Scientist: What surface does this nanobody cover on its target, a bacterial J domain-containing protein?

Colleague: A mostly helical face, where lysines and an arginine sit among aromatic and aliphatic side chains, plus an adjoining loop. All structures and outcomes here come from computer prediction, not measurement.

Scientist: The target sequence is: MSQRDYYEVLEVSKNANEAELKKAYRQKALKFHPDKNPGDQKAEEKFKEASEAYDVLKDSEKRQIYDQFGHDGLKGRGFNGFSGFR

The starting nanobody, numbered sequentially rather than by an antibody scheme, is: QVQLQESGGGLVQAGGSLRLSCAASGQTFSLKDMGWFRQAPGKEREFVALIDLRLGDTYYADSVQGRFTISRDNAETTVYLQMNSLKPEDTAVYYCAAAKNDFFMQPEFVDYWGQGTQVTVSS

The two are predicted to dock like this:
Amino acid sequence: MSQRDYYEVLEVSKNANEAELKKAYRQKALKFHPDKNPGDQKAEEKFKEASEAYDVLKDSEKRQIYDQFGHDGLKGRGFNGFSGFR
Amino acid sequence: QVQLQESGGGLVQAGGSLRLSCAASGQTFSLKDMGWFRQAPGKEREFVALIDLRLGDTYYADSVQGRFTISRDNAETTVYLQMNSLKPEDTAVYYCAAAKNDFFMQPEFVDYWGQGTQVTVSS
Repeated sequence: MSQRDYYEVLEVSKNANEAELKKAYRQKALKFHPDKNPGDQKAEEKFKEASEAYDVLKDSEKRQIYDQFGHDGLKGRGFNGFSGFR
Repeated sequence: QVQLQESGGGLVQAGGSLRLSCAASGQTFSLKDMGWFRQAPGKEREFVALIDLRLGDTYYADSVQGRFTISRDNAETTVYLQMNSLKPEDTAVYYCAAAKNDFFMQPEFVDYWGQGTQVTVSS
């Protein structure tokens, strides 16, 4: 219930286009990369958080659901628990 | 299927330069990112550089920023890593990598790996 807003996670406008989303994601991924932050569990969590935000917002279908219904909307349609970035 | 073939590794003195090449063949139209990882003895494979094949944007690990340059050949799916001001710490096996997704910086999301080419930097 306390999951952060994806636009806030990536620090982008709610109107961000694909290129802006990808650039923002890449900057976060570099900042919190395990090579830069070895053994840092907080950085690992932020790295995964940014990856999840990007995965949702880059997909037009998931983004539309997220914009309308938030995190709970994704949950109800089986997009919850993005596990590809453990 | 995509196959990756590296070349250009070798032995070089500290301060020197090398240029690595990676030729991709097969179903290369599906690739989104190409780039390089490296693995030093006793260490985990680490991200070095990537190039976004559509946008041309490049991203580098902090340890190589300003010294290494990734580029591509627009006529073929071949990427290059120009390595300048080499240090003994750059000694590693360098792996070409390619991904069909946007999450290249995480090695578990790399779809294709090359065989690796040894780079040894003597002091």

With that as the reference, would mutating the binder's Asp33 to Glu, Asp102 to Glu and Phe109 to Gln hurt its grip?

Colleague: Yes, predicted binding weakens sharply. In the reference, Asp33 in CDR1 forms a salt bridge with target Arg26. In CDR3, Asp102 pairs with target Lys22 and Lys58 and hydrogen-bonds to Tyr54, while Phe109 rests on target Phe85. Glutamate keeps the charge but may reach too far. The variant has no reliable pose, so that is only an inference.

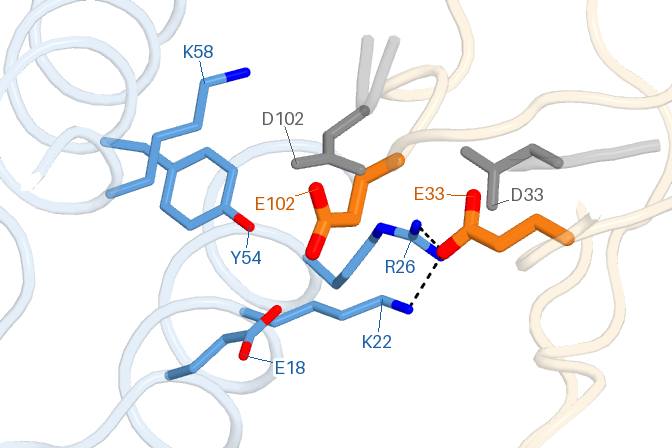
Binder Asp102 to Glu and Asp33 to Glu near target Lys22, Arg26 and Lys58, with old side chains gray, new ones orange and target residues blue. In every panel, a dashed line is a polar contact in that particular model; only those that persist from model to model count as bonds in the text.

Scientist: Characterise the outcome of Leu55 to Phe, Asp102 to Met and Phe109 to Leu.

Colleague: Severely impaired binding is predicted, with no dependable pose. Leu55 in CDR2 only grazes target Lys22, so it has little to lose. Methionine cannot replace Asp102's salt bridges, and leucine offers target Phe85 no aromatic ring.

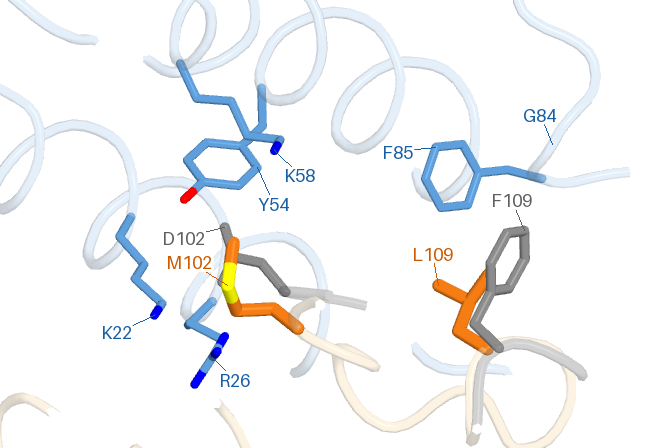
Asp102 to Met and Phe109 to Leu, overlaid on the reference pose, near target Lys22, Lys58 and Phe85.

Scientist: Do Asp102 to Glu, Phe103 to Ile and Phe109 to Glu cost us anything?

Colleague: Yes, predicted binding declines, and the pose is uncertain. Phe103 in CDR3 lies against target Tyr25, Ser51, Tyr54, Asp55, Lys58 and Phe85. Branched isoleucine may fit that patch less well than a flat ring, though either glutamate could contribute.

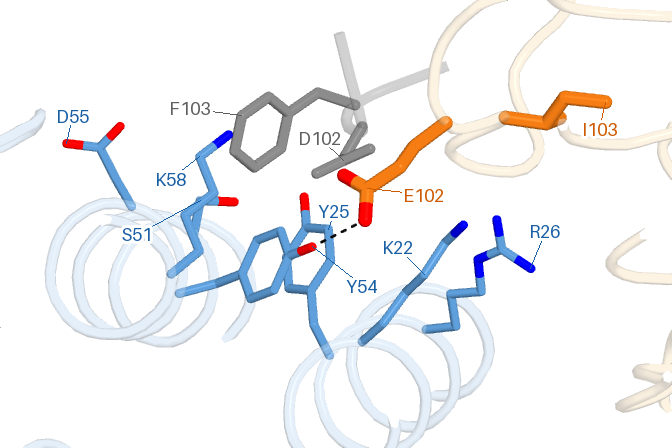
Asp102 to Glu and Phe103 to Ile near target Tyr25, Tyr54 and Lys58.

Scientist: If I drop the design with Asp33 to Glu, Asp102 to Glu and Phe109 to Ile, am I missing a better binder?

Colleague: No, it is predicted to bind far worse and finds no convincing pose. Hydrophobic isoleucine facing target Phe85 rescues nothing compared with glutamine. The lengthened acids shared by both designs are suspects, but both also lose Phe109's ring.

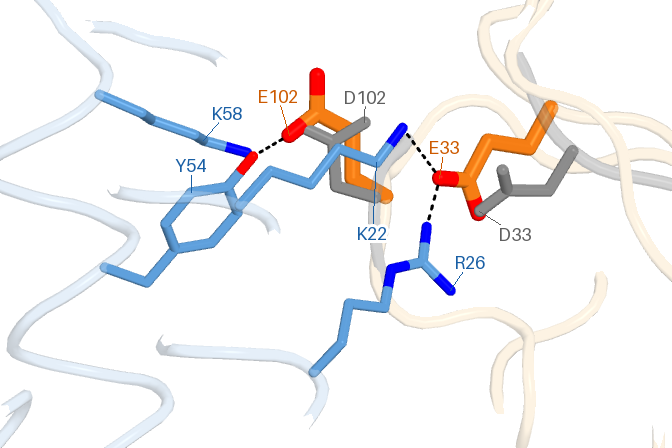
Asp102 to Glu and Asp33 to Glu near target Lys22, Arg26 and Lys58.

Scientist: Do Tyr59 to Val, Phe103 to Asn and Phe109 to Pro make the binder less effective?

Colleague: Yes, much less in the prediction, with no settled pose. Tyr59 in CDR2 leans on target Arg26 and Leu30. Replacing it and both phenylalanines with small residues probably strips away much of the packing, and proline may also distort CDR3.

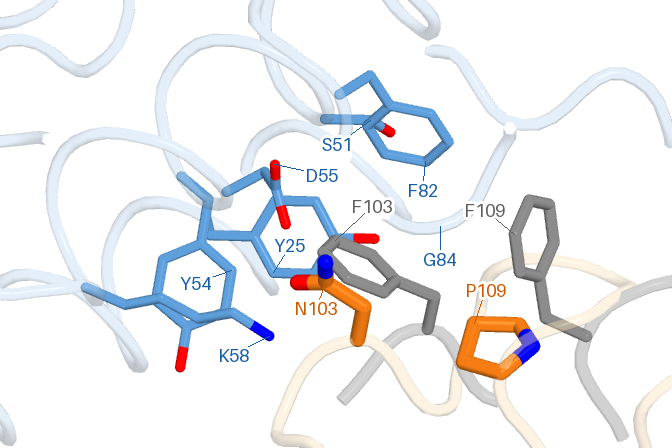
Phe103 to Asn and Phe109 to Pro near target Tyr25, Tyr54 and Phe82.

Scientist: Do Leu50 to Val, Tyr59 to Arg and Phe103 to Arg weaken the interaction?

Colleague: Yes, the modelled interaction weakens greatly, and the binder cannot be placed reliably. Leu50 in CDR2 sits against target Arg26, which valine may not reach. The arginines exchange rings for positive charge near target Arg26 and Lys58, plausibly causing repulsion.

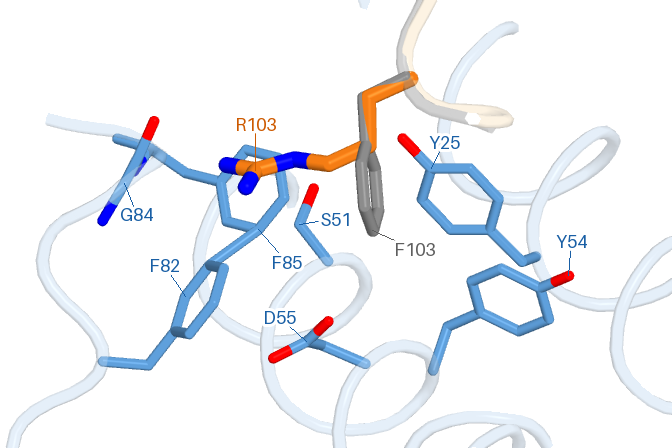
Phe103 to Arg, overlaid on the reference pose, near target Tyr25, Tyr54 and Asp55.

Scientist: Would Met105 to Ser and Gln106 to Asp hurt the grip?

Colleague: Yes, badly, according to the prediction, which offers no trustworthy pose. In CDR3, Met105 nestles against target Arg26, Ala29 and Leu30, its backbone hydrogen-bonding to His33, while Gln106 touches target Phe47. Serine is probably too small and polar to fill methionine's place.

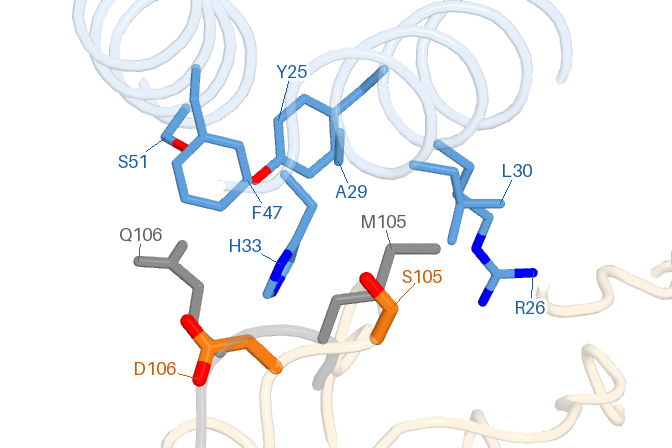
Met105 to Ser and Gln106 to Asp near target Ala29, Leu30 and Phe47.

Scientist: How would you characterise Asp52 to Val with Asp102 to Gly?

Colleague: Predicted binding is impaired, and the pose changes. Asp52 in CDR2 and Asp102 both pair with target Lys22 in the reference. Now Val52 lies against His33 and Pro34 in the target's loop, and Gly102 makes no lasting contact. The two acids seem to help orient the binder.

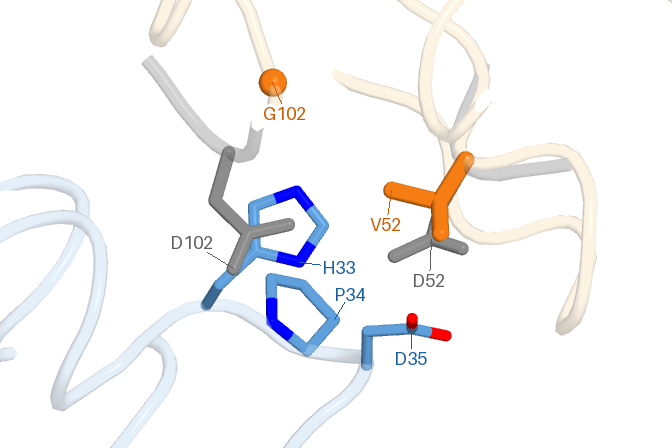
Asp102 to Gly and Asp52 to Val, with the old binder overlaid on the new pose, near target His33, Pro34 and Asp35.

Scientist: Is there a cost to Leu50 to Gln with Asp102 to Val?

Colleague: Yes, a large predicted loss, without a clear pose. Valine can neither pair with the target's lysines nor hydrogen-bond to its Tyr54 as aspartate does, and polar glutamine may sit less comfortably than leucine along target Arg26.

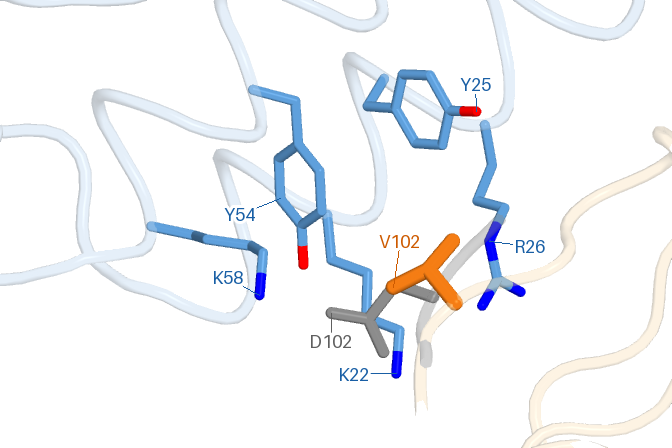
Asp102 to Val, overlaid on the reference pose, near target Lys22, Tyr54 and Lys58.

Scientist: Would skipping Asp33 to Thr, Asp52 to Trp and Phe109 to Thr mean missing a better binder?

Colleague: No, expected binding falls steeply and the pose is unresolved. The design removes the acids pairing with target Arg26 and Lys22, along with the ring on target Phe85. Keeping Asp102 is apparently not enough, and tryptophan may add crowding.

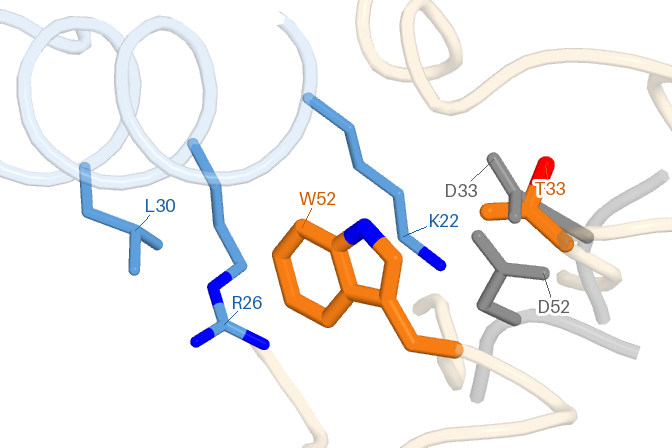
Asp52 to Trp and Asp33 to Thr near target Lys22, Arg26 and Leu30.

Scientist: Do Asp102 to Gln and Phe103 to Tyr render the binder less effective?

Colleague: Yes, far less effective as modelled, with no credible pose. Glutamine can hydrogen-bond but has no charge for the target's lysines. Tyrosine keeps the ring facing target Tyr25 and Tyr54 and adds a hydroxyl. This design cannot separate their effects.

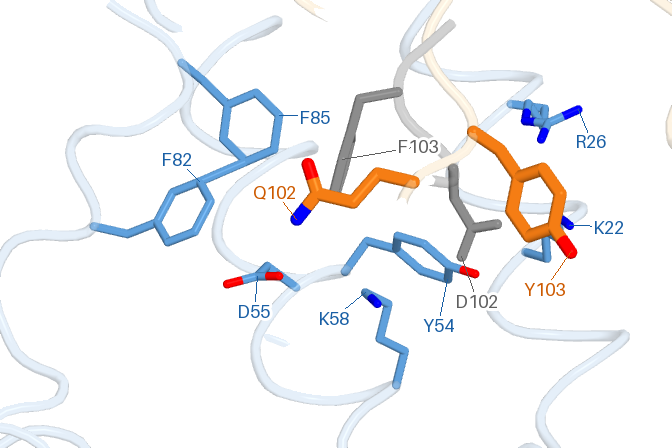
Phe103 to Tyr and Asp102 to Gln, overlaid on the reference pose, near target Tyr54, Asp55 and Lys58.

Scientist: Do Lys32 to Asn and Phe103 to Tyr weaken the interaction?

Colleague: No, it is predicted to tighten, and this becomes the reference. Lys32 in CDR1 sits near target Lys58, a like charge, whereas Asn32 hydrogen-bonds to target Lys22. Tyr103 packs less widely than phenylalanine but stays on target Tyr25 and Tyr54 and hydrogen-bonds to Asp55. Binder Leu55 also gains contact with target Ala19, and Asp102 a backbone hydrogen bond with target Arg26. Either mutation could drive the gain, but tyrosine is evidently acceptable here, which casts suspicion on Gln102 in the previous design.

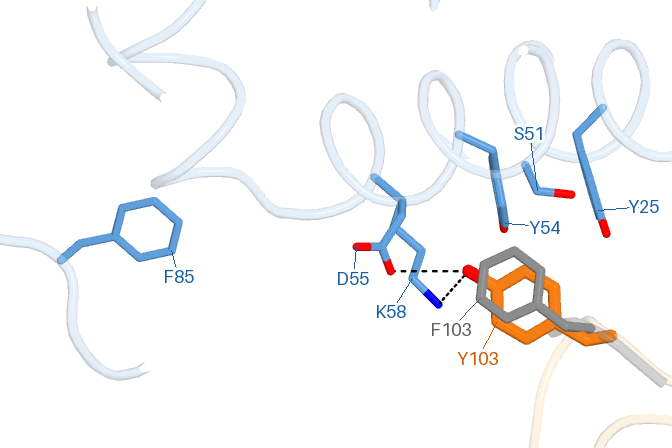
Phe103 to Tyr near target Tyr25, Tyr54 and Asp55.

Scientist: Would Leu55 to Ile and Tyr103 to Gln hurt the new reference's grip?

Colleague: Yes, predicted binding drops heavily and the pose becomes doubtful. Isoleucine is a modest change beside target Ala19. Glutamine is the likelier problem: it might still hydrogen-bond to target Asp55, but has no ring for the target's tyrosines.

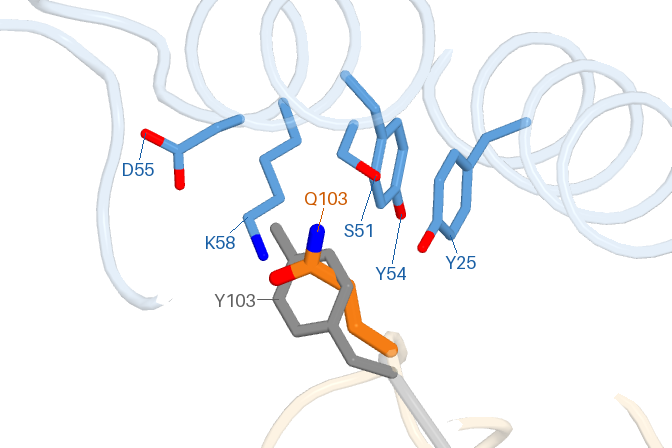
Tyr103 to Gln near target Tyr25, Tyr54 and Asp55.

Scientist: Characterise the outcome of Leu55 to Asp, Gln106 to Asp and Pro107 to Lys.

Colleague: Improved binding is predicted, so all three enter the reference. The binder's new Asp55 trades packing on target Ala19 for a salt bridge with Lys22. Asn32 and Asp102 let go of that lysine, and Asp102 gains a salt bridge with target Arg26. One drawback is that binder Arg54 now sits near both these positive residues. Position 107 in CDR3 makes no stable contact before or after. Asp106 still touches target Phe47, suggesting that Ser105 was the trouble in their earlier pairing.

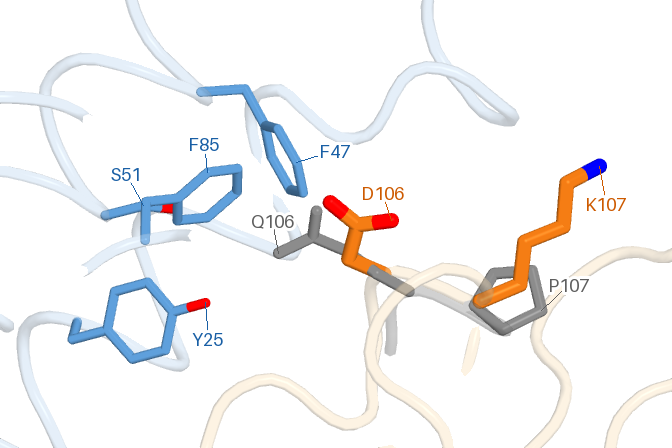
Gln106 to Asp and Pro107 to Lys near target Tyr25, Phe47 and Phe85.

Scientist: Do Arg54 to Ile, Phe104 to Leu and Phe109 to Lys cost us any binding?

Colleague: No, the prediction shows a gain, making this the reference. Ile54 in CDR2 only brushes target Lys22, but removes the charge that faced it and Arg26, which may explain the benefit. Neither residue at 104 holds a target contact. Lys109 gives up packing on target Phe85 and Arg86 and merely skims Ser51, so that ring is dispensable here. Asp102's salt bridge with target Arg26 also goes, as does binder Phe47's contact with target Leu30.

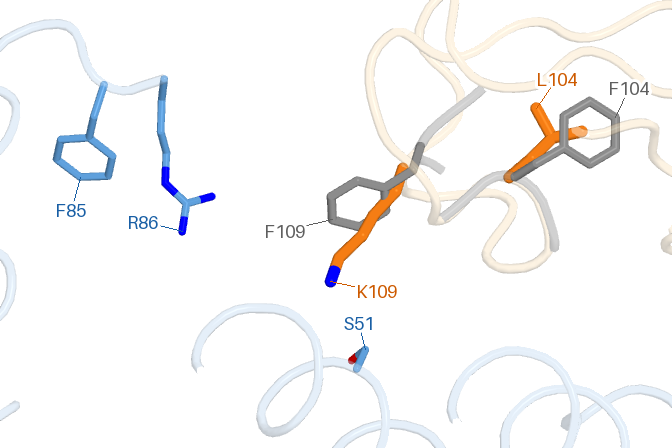
Phe109 to Lys and Phe104 to Leu near target Ser51, Phe85 and Arg86.

Scientist: If I leave out Asp52 to Asn, Asp106 to Ala and Lys109 to Tyr, am I missing a better binder?

Colleague: No, computed binding is far poorer, with no firm pose. Asp52 pairs with both target Lys22 and Arg26 in the reference, which neutral asparagine cannot match. Alanine also offers target Phe47 less surface, and restoring a ring at 109 does not compensate.

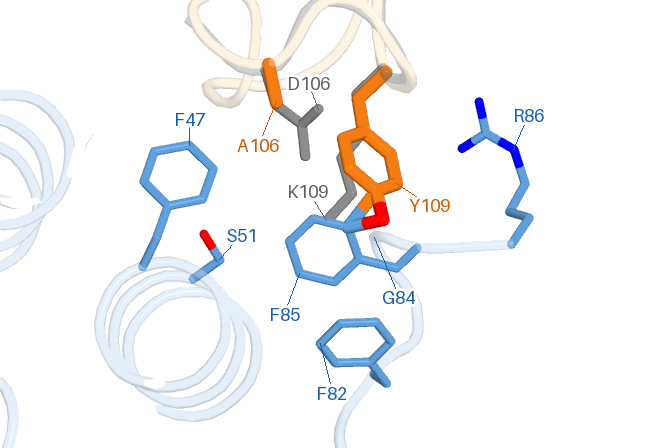
Lys109 to Tyr and Asp106 to Ala near target Phe47, Ser51 and Phe85.

Scientist: Which design comes out best overall?

Colleague: The current reference, with a confidently modelled interface and far better predicted binding than the start. It carries Asn32, Ile54, Asp55, Tyr103, Leu104, Asp106, Lys107 and Lys109: QVQLQESGGGLVQAGGSLRLSCAASGQTFSLNDMGWFRQAPGKEREFVALIDLIDGDTYYADSVQGRFTISRDNAETTVYLQMNSLKPEDTAVYYCAAAKNDYLMDKEKVDYWGQGTQVTVSS

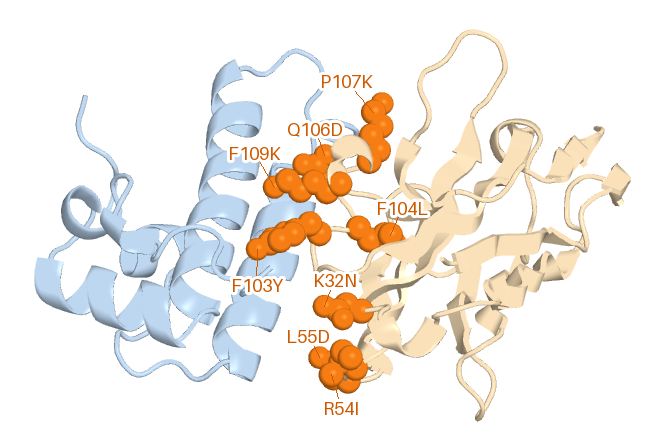
The final complex, target pale blue and binder pale orange, with side chains that differ from the start as orange spheres.

Scientist: So what does this target want from a binder?

Colleague: The predictions favor aspartates facing its positive residues: binder Asp33 for target Arg26, Asp52 for Lys22 and Arg26, and Asp102 for Lys58 and a hydrogen bond to Tyr54. They favor an aromatic ring at binder position 103, with tyrosine also bonding to target Asp55, and bulky packing from binder Met105 and Tyr59 around target Arg26 and Leu30. From the framework, binder Asp62 and the Phe47 backbone hold the target's loop at Lys36 and Asp35.

Since mutations always come in groups, individual roles remain inferences. Still, the predictions argue against neutralising or lengthening the aspartates at 33, 52 and 102, losing the ring at 103, shrinking Met105, or placing positive charge opposite target Lys22, Arg26 and Lys58.